# Designing a nanobody against the hydrogenase formation protein HypC

The target was hydrogenase isoenzymes formation protein HypC, from Clostridia.

Target sequence: MCLGVPARIIAIDTDGVQATVETRGVQARVSLALVEGCRPGSYVLVHAGHAISIIDTEEAKARLSLWQELITFREEASLDANTSSSEL

Starting nanobody, numbered sequentially along the chain: QVQLVESGGGLVQPGGSLRLSCAASGFTGPIDVMAWFRQAPGKEREGVSWLFPSSGSTTYVDSVKDRFTISRHNANNTVYLQMNMLKPEDTAIYYCAAVEEDTSGGPSSYEAYWGQGTQVTVSS

Here is the predicted structure of the unmutated complex.
Amino acid sequence: MCLGVPARIIAIDTDGVQATVETRGVQARVSLALVEGCRPGSYVLVHAGHAISIIDTEEAKARLSLWQELITFREEASLDANTSSSEL
Amino acid sequence: QVQLVESGGGLVQPGGSLRLSCAASGFTGPIDVMAWFRQAPGKEREGVSWLFPSSGSTTYVDSVKDRFTISRHNANNTVYLQMNMLKPEDTAIYYCAAVEEDTSGGPSSYEAYWGQGTQVTVSS
């Protein structure tokens, strides 16, 4: 992945340095040390526990929708093909 | 005292190359991110490249992918940006940044440090 995983800021700590973000219903803590101008509701790209870029809401939704399609496709392929487990 | 000092900027023709260096000193904890940002005239500062020392992972903004390479010299906390196939739109002040994690007081905290910037001008 060229840039990090999109996540939505739920809450920012009072010092402005850390935030709680949410992606696909999972919350995580991230550093905001490299980005400025974030608010609750902002979307950021996250890599290795850090927000590396702010992205607009429509770009974030598009990236999340594409990622969800890839996950769903892999799960469906796995269920169809992998009942016998080729790994012993 | 944490210091980041950039060097290697200059004037270069389109298609040319430059290598930027950032000498980092004064850190007391682990460096979580080393990065290059740039700011073109009249534009907001944007991230260009990131290196995550613990994993060695690197990432780039799309506009520089396959042309720029971020790297680090393990022995001395120097980070480099090799810039190839330079275009006029790469003209900017380039800033080195680093994020230090401090766990000594309990929960992790992070602090970003910035260099003074080095000018890169790509012009015929």

All structures and binding effects described here, however plausible, were computed rather than measured.

## Trial 1: W50Y, F52N and S108A

With W50Y, F52N and S108A, the nanobody ranked far worse than the starting design, which remained the baseline. In CDR2, W50 had rested against target L3 and I52, and F52 against target H47 and A48. Both mutations reduced the nonpolar surface available for this packing. S108, in CDR3, had hydrogen-bonded to target Q18 through its backbone, which alanine could in principle also do, making the CDR2 mutations the likelier cause. The variant could not be placed reliably on the target, so its own contacts were unknown.

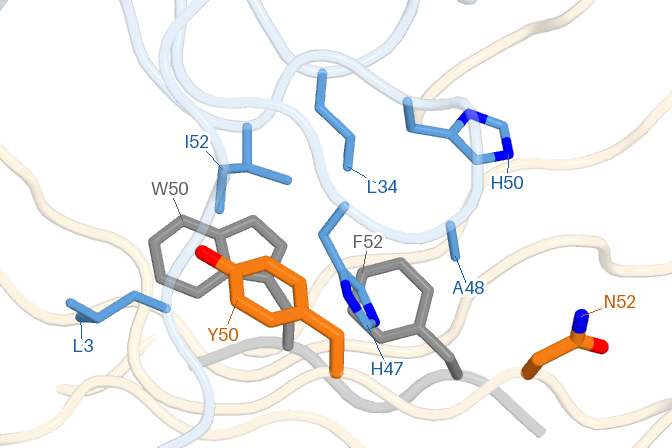
W50Y and F52N near target L3, H47, A48 and I52, with old side chains in gray, new ones in orange and target residues in blue. Throughout, dashed lines are the polar contacts of just the one model drawn; the discussion ignores those that don't recur across predictions.

## Trial 2: V33T and Y110K

V33T with Y110K made predicted binding far weaker, and both were discarded. V33, in CDR1, had touched target L34 and H50, while Y110, in CDR3, had lain against target Q18, S31 and H50. Threonine resembles valine in shape but trades a methyl for a hydroxyl, and lysine replaces a flat ring with a flexible, charged chain. Either could have disturbed the packing around target H50, though no dependable binding mode emerged.

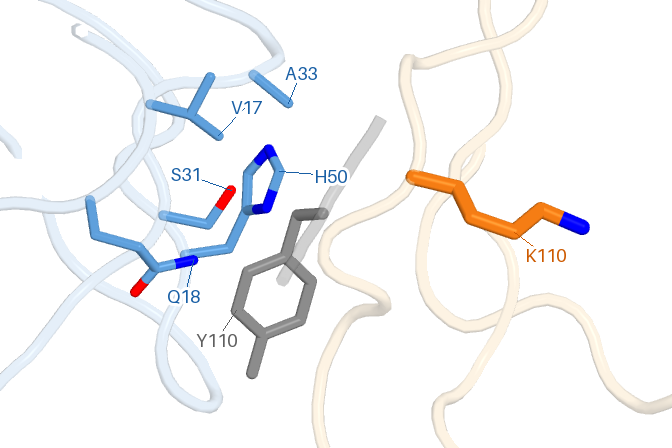
Y110K beside target Q18, S31 and H50.

## Trial 3: V33N and A97I

The variant carrying V33N and A97I was expected to be a much weaker binder, so the baseline stood. A97, at the base of CDR3, had only grazed target L34, a residue that binder V33 also contacted. Asparagine may have been too polar beside this leucine, or isoleucine too bulky for the space. The predicted complex was too uncertain to tell.

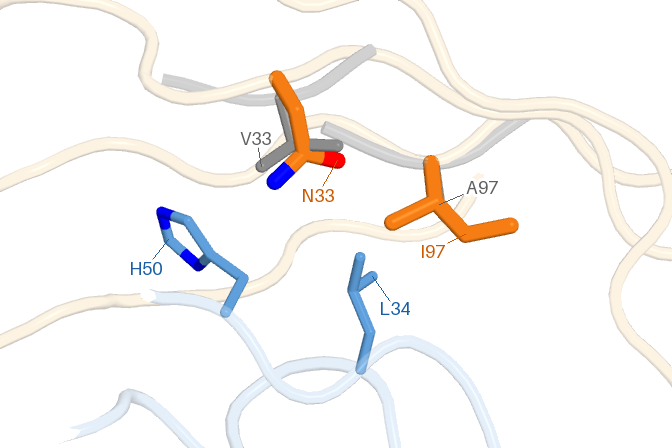
V33N and A97I laid onto the baseline's pose, near target L34 and H50.

## Trial 4: V33L, F52I and S57R

Combining V33L, F52I and S57R was expected to hurt severely, and none was kept. Leucine and isoleucine preserved the hydrophobic character of binder positions 33 and 52 but changed their shapes. S57, in CDR2, had hydrogen-bonded to target H47, and arginine may have been too long to do the same. With no credible placement of the variant, these explanations remained untested.

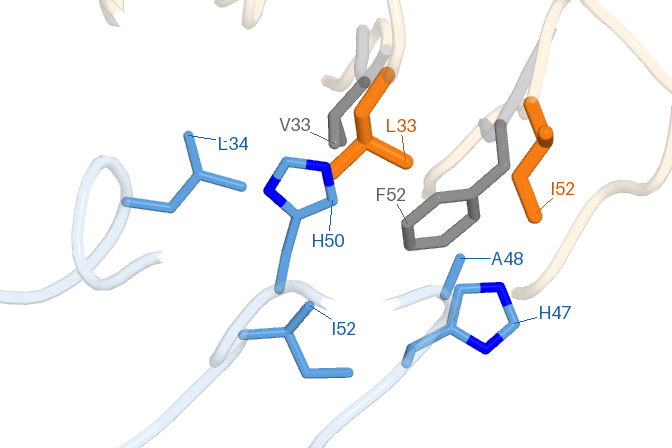
F52I and V33L near target L34, H47, A48 and H50.

## Trial 5: S57D and P107H

Predicted binding was stronger with S57D and P107H, and this variant became the baseline. D57 retained the hydrogen bond to target H47 and added contact with target M1. A carboxylate is a good partner for histidine, accepting a hydrogen bond and attracting the ring if it is protonated. Neither proline nor histidine at CDR3 position 107 touched the target consistently. The contacts therefore pointed toward S57D, although an indirect effect of P107H on the loop could not be excluded.

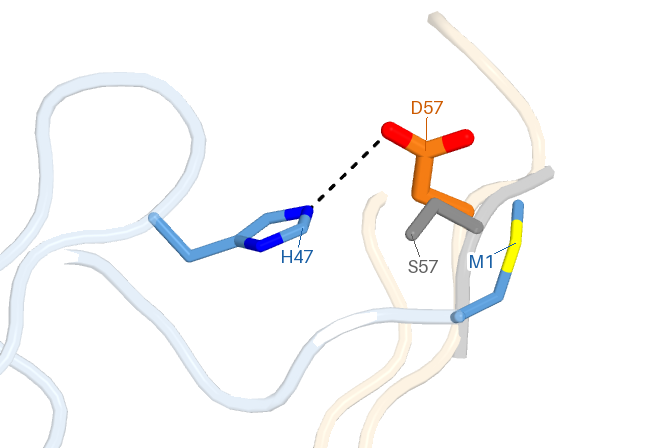
S57D beside target M1 and H47.

## Trial 6: V33A, V99L and Y110F

Adding V33A, V99L and Y110F produced a design that ranked far worse and was set aside. V99, in CDR3, had nestled against target A33, L34 and H50, and binder Y110 also reached target V17 in the new baseline. The mutations were individually modest: a smaller side chain, a longer one and a lost hydroxyl. Yet all affected residues surrounding target H50, and together they may have spoiled a close fit. No reliable arrangement of the complex was found.

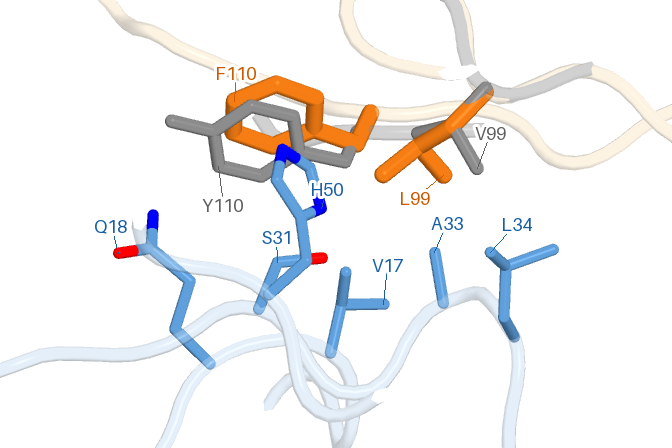
Y110F and V99L laid onto the baseline's pose, near target Q18, A33, L34 and H50.

## Trial 7: V33H, S108L and Y110S

V33H, S108L and Y110S together were expected to hurt badly, and the baseline was retained. Histidine put a polar ring where binder V33 had met target L34. In CDR3, serine removed the ring that had covered target V17, Q18, S31 and H50, while leucine added bulk beside the backbone hydrogen bond to target Q18. Lost packing was a plausible cause, but the variant's position was unresolved.

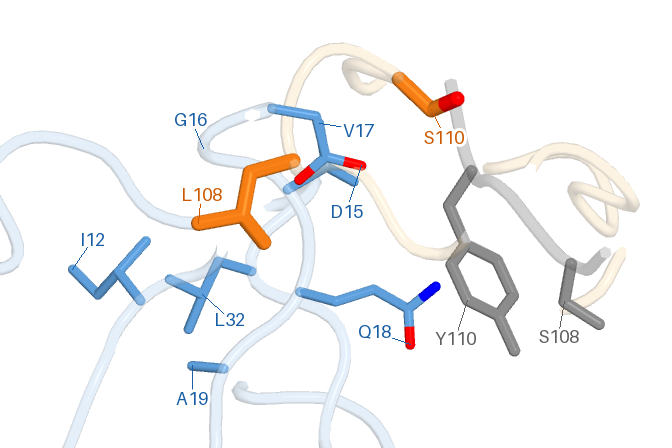
Y110S and S108L laid onto the baseline's pose, near target V17 and Q18.

## Trial 8: F52I, V99N and Y110W

Predicted binding became far weaker with F52I, V99N and Y110W, which were all dropped. Asparagine at binder position 99 brought an amide to the nonpolar side chains of target A33 and L34, which could not satisfy its hydrogen-bonding needs. The other mutations removed the ring beside target H47 and enlarged the one beside target Q18. Any of these might have mattered, and no trustworthy complex was available to distinguish them.

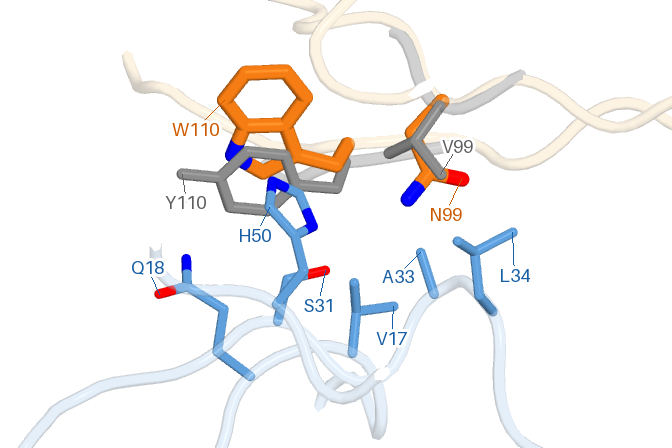
Y110W and V99N laid onto the baseline's pose, near target Q18, A33, L34 and H50.

## Trial 9: V33W and T59M

The V33W and T59M variant was expected to be a far weaker binder and was not pursued. Tryptophan would need much more room than valine between target L34 and H50. In CDR2, the baseline's T59 had hydrogen-bonded to the backbone of target L3, and methionine lacks threonine's hydroxyl. Crowding or the loss of that bond could explain why no convincing binding mode was found.

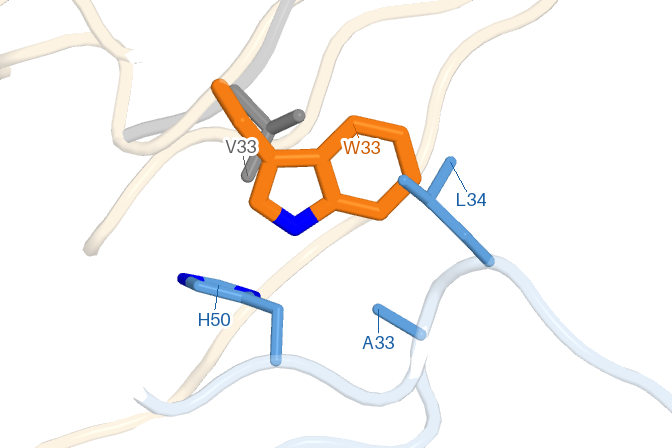
V33W laid onto the baseline's pose, near target A33, L34 and H50.

## Trial 10: D57T and T59Y

D57T with T59Y ranked worse, leaving the baseline unchanged. T57 still touched target H47 but lost aspartate's hydrogen bond to it and the contact with target M1. Y59 lay against target L3, H47 and I52 and made its own hydrogen bond to H47, while giving up the bond to the L3 backbone. Binder F52 also gained contact with target I52. The added packing apparently did not make up for the lost carboxylate and backbone bond, a reminder that more contact need not improve a design.

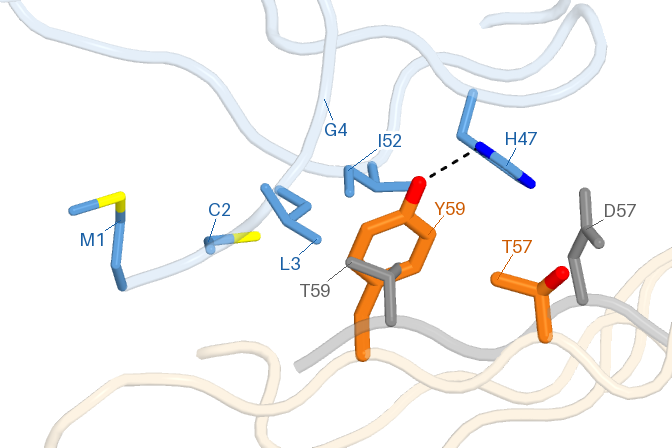
T59Y and D57T among target M1, L3, H47 and I52.

## Trial 11: W50V and T58Y

With W50V and T58Y, predicted binding was much weaker, so neither was carried forward. Binder W50 had leaned on target I52 in the baseline, and valine, though hydrophobic, has far less reach. T58, in CDR2, had only brushed target M1, so a large ring there may have been poorly placed to compensate. The variant's placement was too doubtful to confirm either idea.

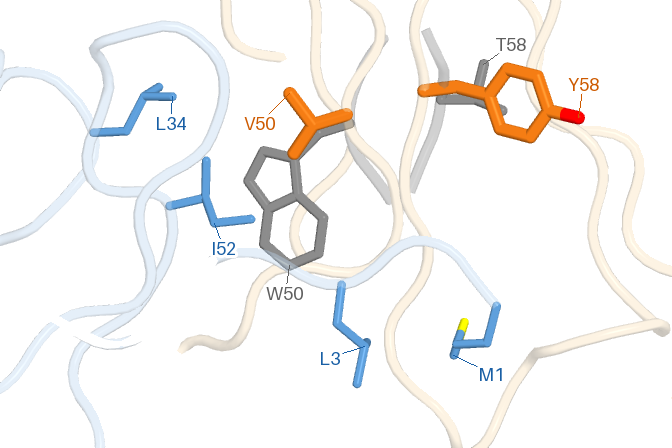
W50V and T58Y near target M1, L3 and I52.

## Trial 12: F52L, T59H and Y110W

The combination of F52L, T59H and Y110W ranked far worse and was abandoned. Leucine lacked the flat face that binder F52 had offered target H47 and A48. Histidine can form hydrogen bonds, but may not have reached the target L3 backbone as threonine did, and tryptophan widened the ring next to target Q18 and H50. The prediction gave no usable account of the new contacts.

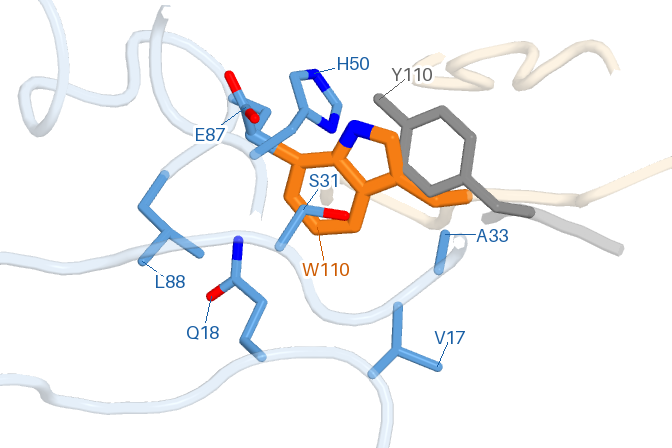
Y110W near target Q18, S31 and H50.

## Trial 13: D32E, F52H and D57S

D32E, F52H and D57S were expected to hurt greatly, and the baseline again stood. D32, in CDR1, had both touched and hydrogen-bonded to target H50. Glutamate kept the charge but may have carried it too far out, while histidine made the ring at binder position 52 smaller and more polar. The complex could not be modelled with confidence. Since the starting design had bound with S57 in its model, that reversion alone was an unlikely explanation.

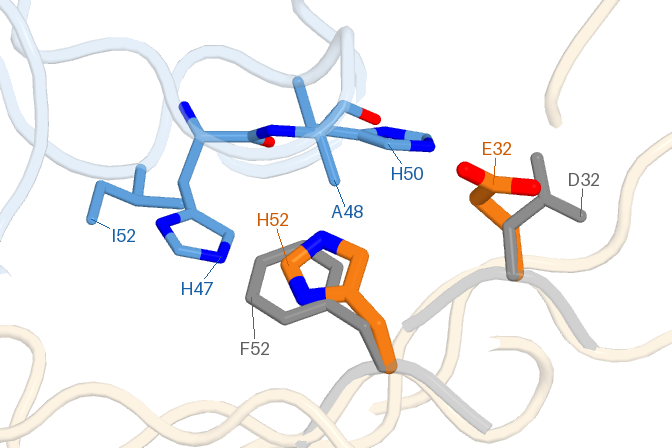
F52H and D32E laid onto the baseline's pose, near target H47, A48 and H50.

## Trial 14: F52N, D57Y and Y110R

A nanobody with F52N, D57Y and Y110R was expected to be a much weaker binder and was rejected. It lacked both the ring and the carboxylate that had met target H47, and carried a flexible, positive side chain in place of the ring beside target H50. Disruption at both histidines might explain why it had no well-defined position on the target.

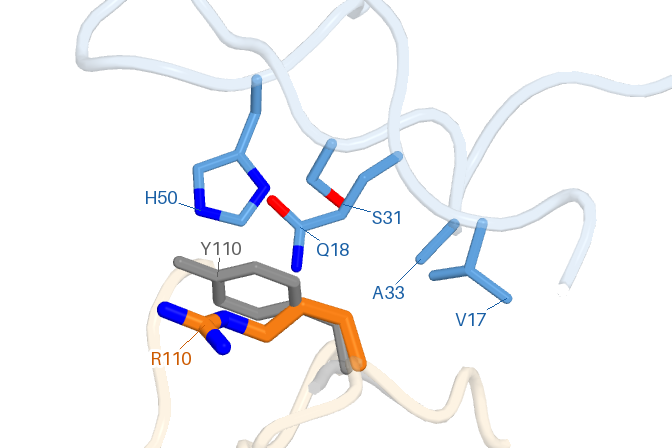
Y110R laid onto the baseline's pose, near target Q18, S31 and H50.

## Trial 15: D57K and S108Y

Predicted binding was far weaker after D57K and S108Y, and neither was retained. Lysine reversed the charge beside target H47, replacing a short hydrogen-bond acceptor with a long donor. Tyrosine at binder position 108 could still offer its backbone to target Q18, but its bulk may have shifted the loop. No reliable structure showed which mattered more.

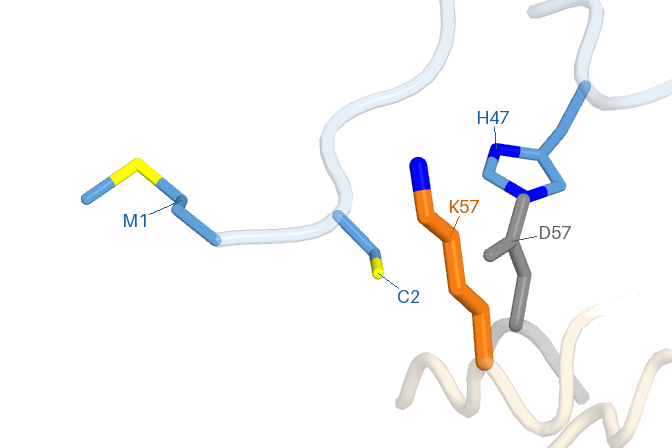
D57K near target M1, C2 and H47.

## Trial 16: T59V, V99L and Y110W

T59V, V99L and Y110W gave a variant that ranked far worse, so the baseline was kept. Valine mimicked the shape of binder T59 without a hydroxyl to offer the target L3 backbone. The two CDR3 mutations both enlarged side chains next to target H50. A lost bond or overpacking could have been responsible, although the binding mode remained uncertain.

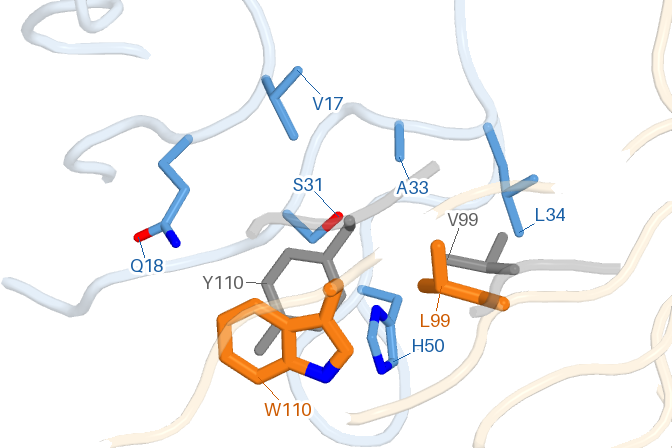
Y110W and V99L near target Q18, A33, L34 and H50.

## Trial 17: G29F, M34F and T59E

The variant with G29F, M34F and T59E was expected to be a stronger binder and became the baseline. E59 gave up threonine's bond to the target L3 backbone but hydrogen-bonded to the backbone of target G4 and to target H47, while lying along L3, H47 and I52. Tyrosine had made similar contacts in trial 10, but without the G4 bond, the negative charge or a neighboring binder D57. CDR1 positions 29 and 34 had no persistent target contact before or after mutation. T59E was thus the most visible explanation, though the phenylalanines may have helped shape CDR1.

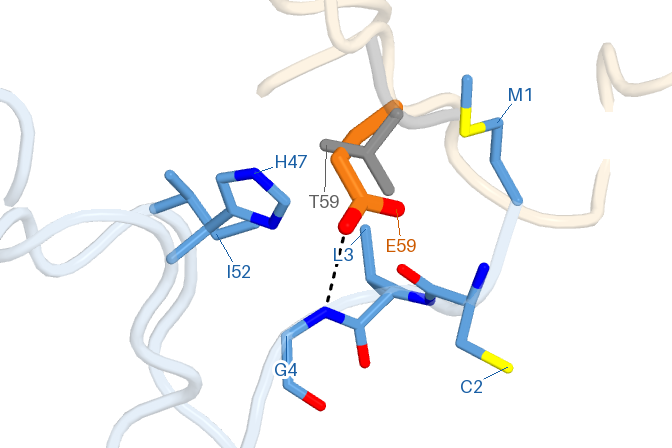
T59E among target L3, G4, H47 and I52.

## The resulting design

The best design carried G29F, M34F, S57D, T59E and P107H. It ranked far better than the start, and its interface was predicted with moderate confidence.

Final sequence: QVQLVESGGGLVQPGGSLRLSCAASGFTFPIDVFAWFRQAPGKEREGVSWLFPSSGDTEYVDSVKDRFTISRHNANNTVYLQMNMLKPEDTAIYYCAAVEEDTSGGHSSYEAYWGQGTQVTVSS

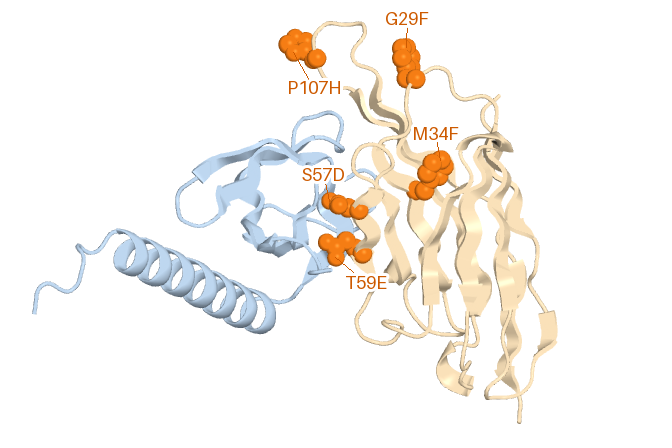
The whole final complex, with the target in pale blue, the binder in pale orange and side chains that differ from the start as orange spheres.

## What the target wants from a binder

The predictions favored acidic side chains at binder positions 57 and 59: aspartate bonding to target H47, and glutamate reaching both H47 and the G4 backbone. Each arrived with mutations that made no lasting target contact, so neither had sole credit.

They also favored keeping the packing already present: compact valines at binder positions 33 and 99 against target L34 and H50, and the rings of W50 against target L3 and I52, F52 against target H47, A48 and H50, and Y110 against target Q18, S31 and H50. Binder D32 hydrogen-bonded to target H50, and the S108 backbone to target Q18. Framework F37 on target L34, framework R45 in a salt bridge with target E36, and CDR3 A112 on target A33 completed the interface but were never varied.

The changes to avoid were resizing the two valines or making them polar, replacing the three aromatic residues, and putting a positive charge at binder position 57. All were tested only in combinations, so some might be tolerated alone. Overall, the predictions favored preserving the close fit around target L34 and H50 while supplying carboxylates near target H47.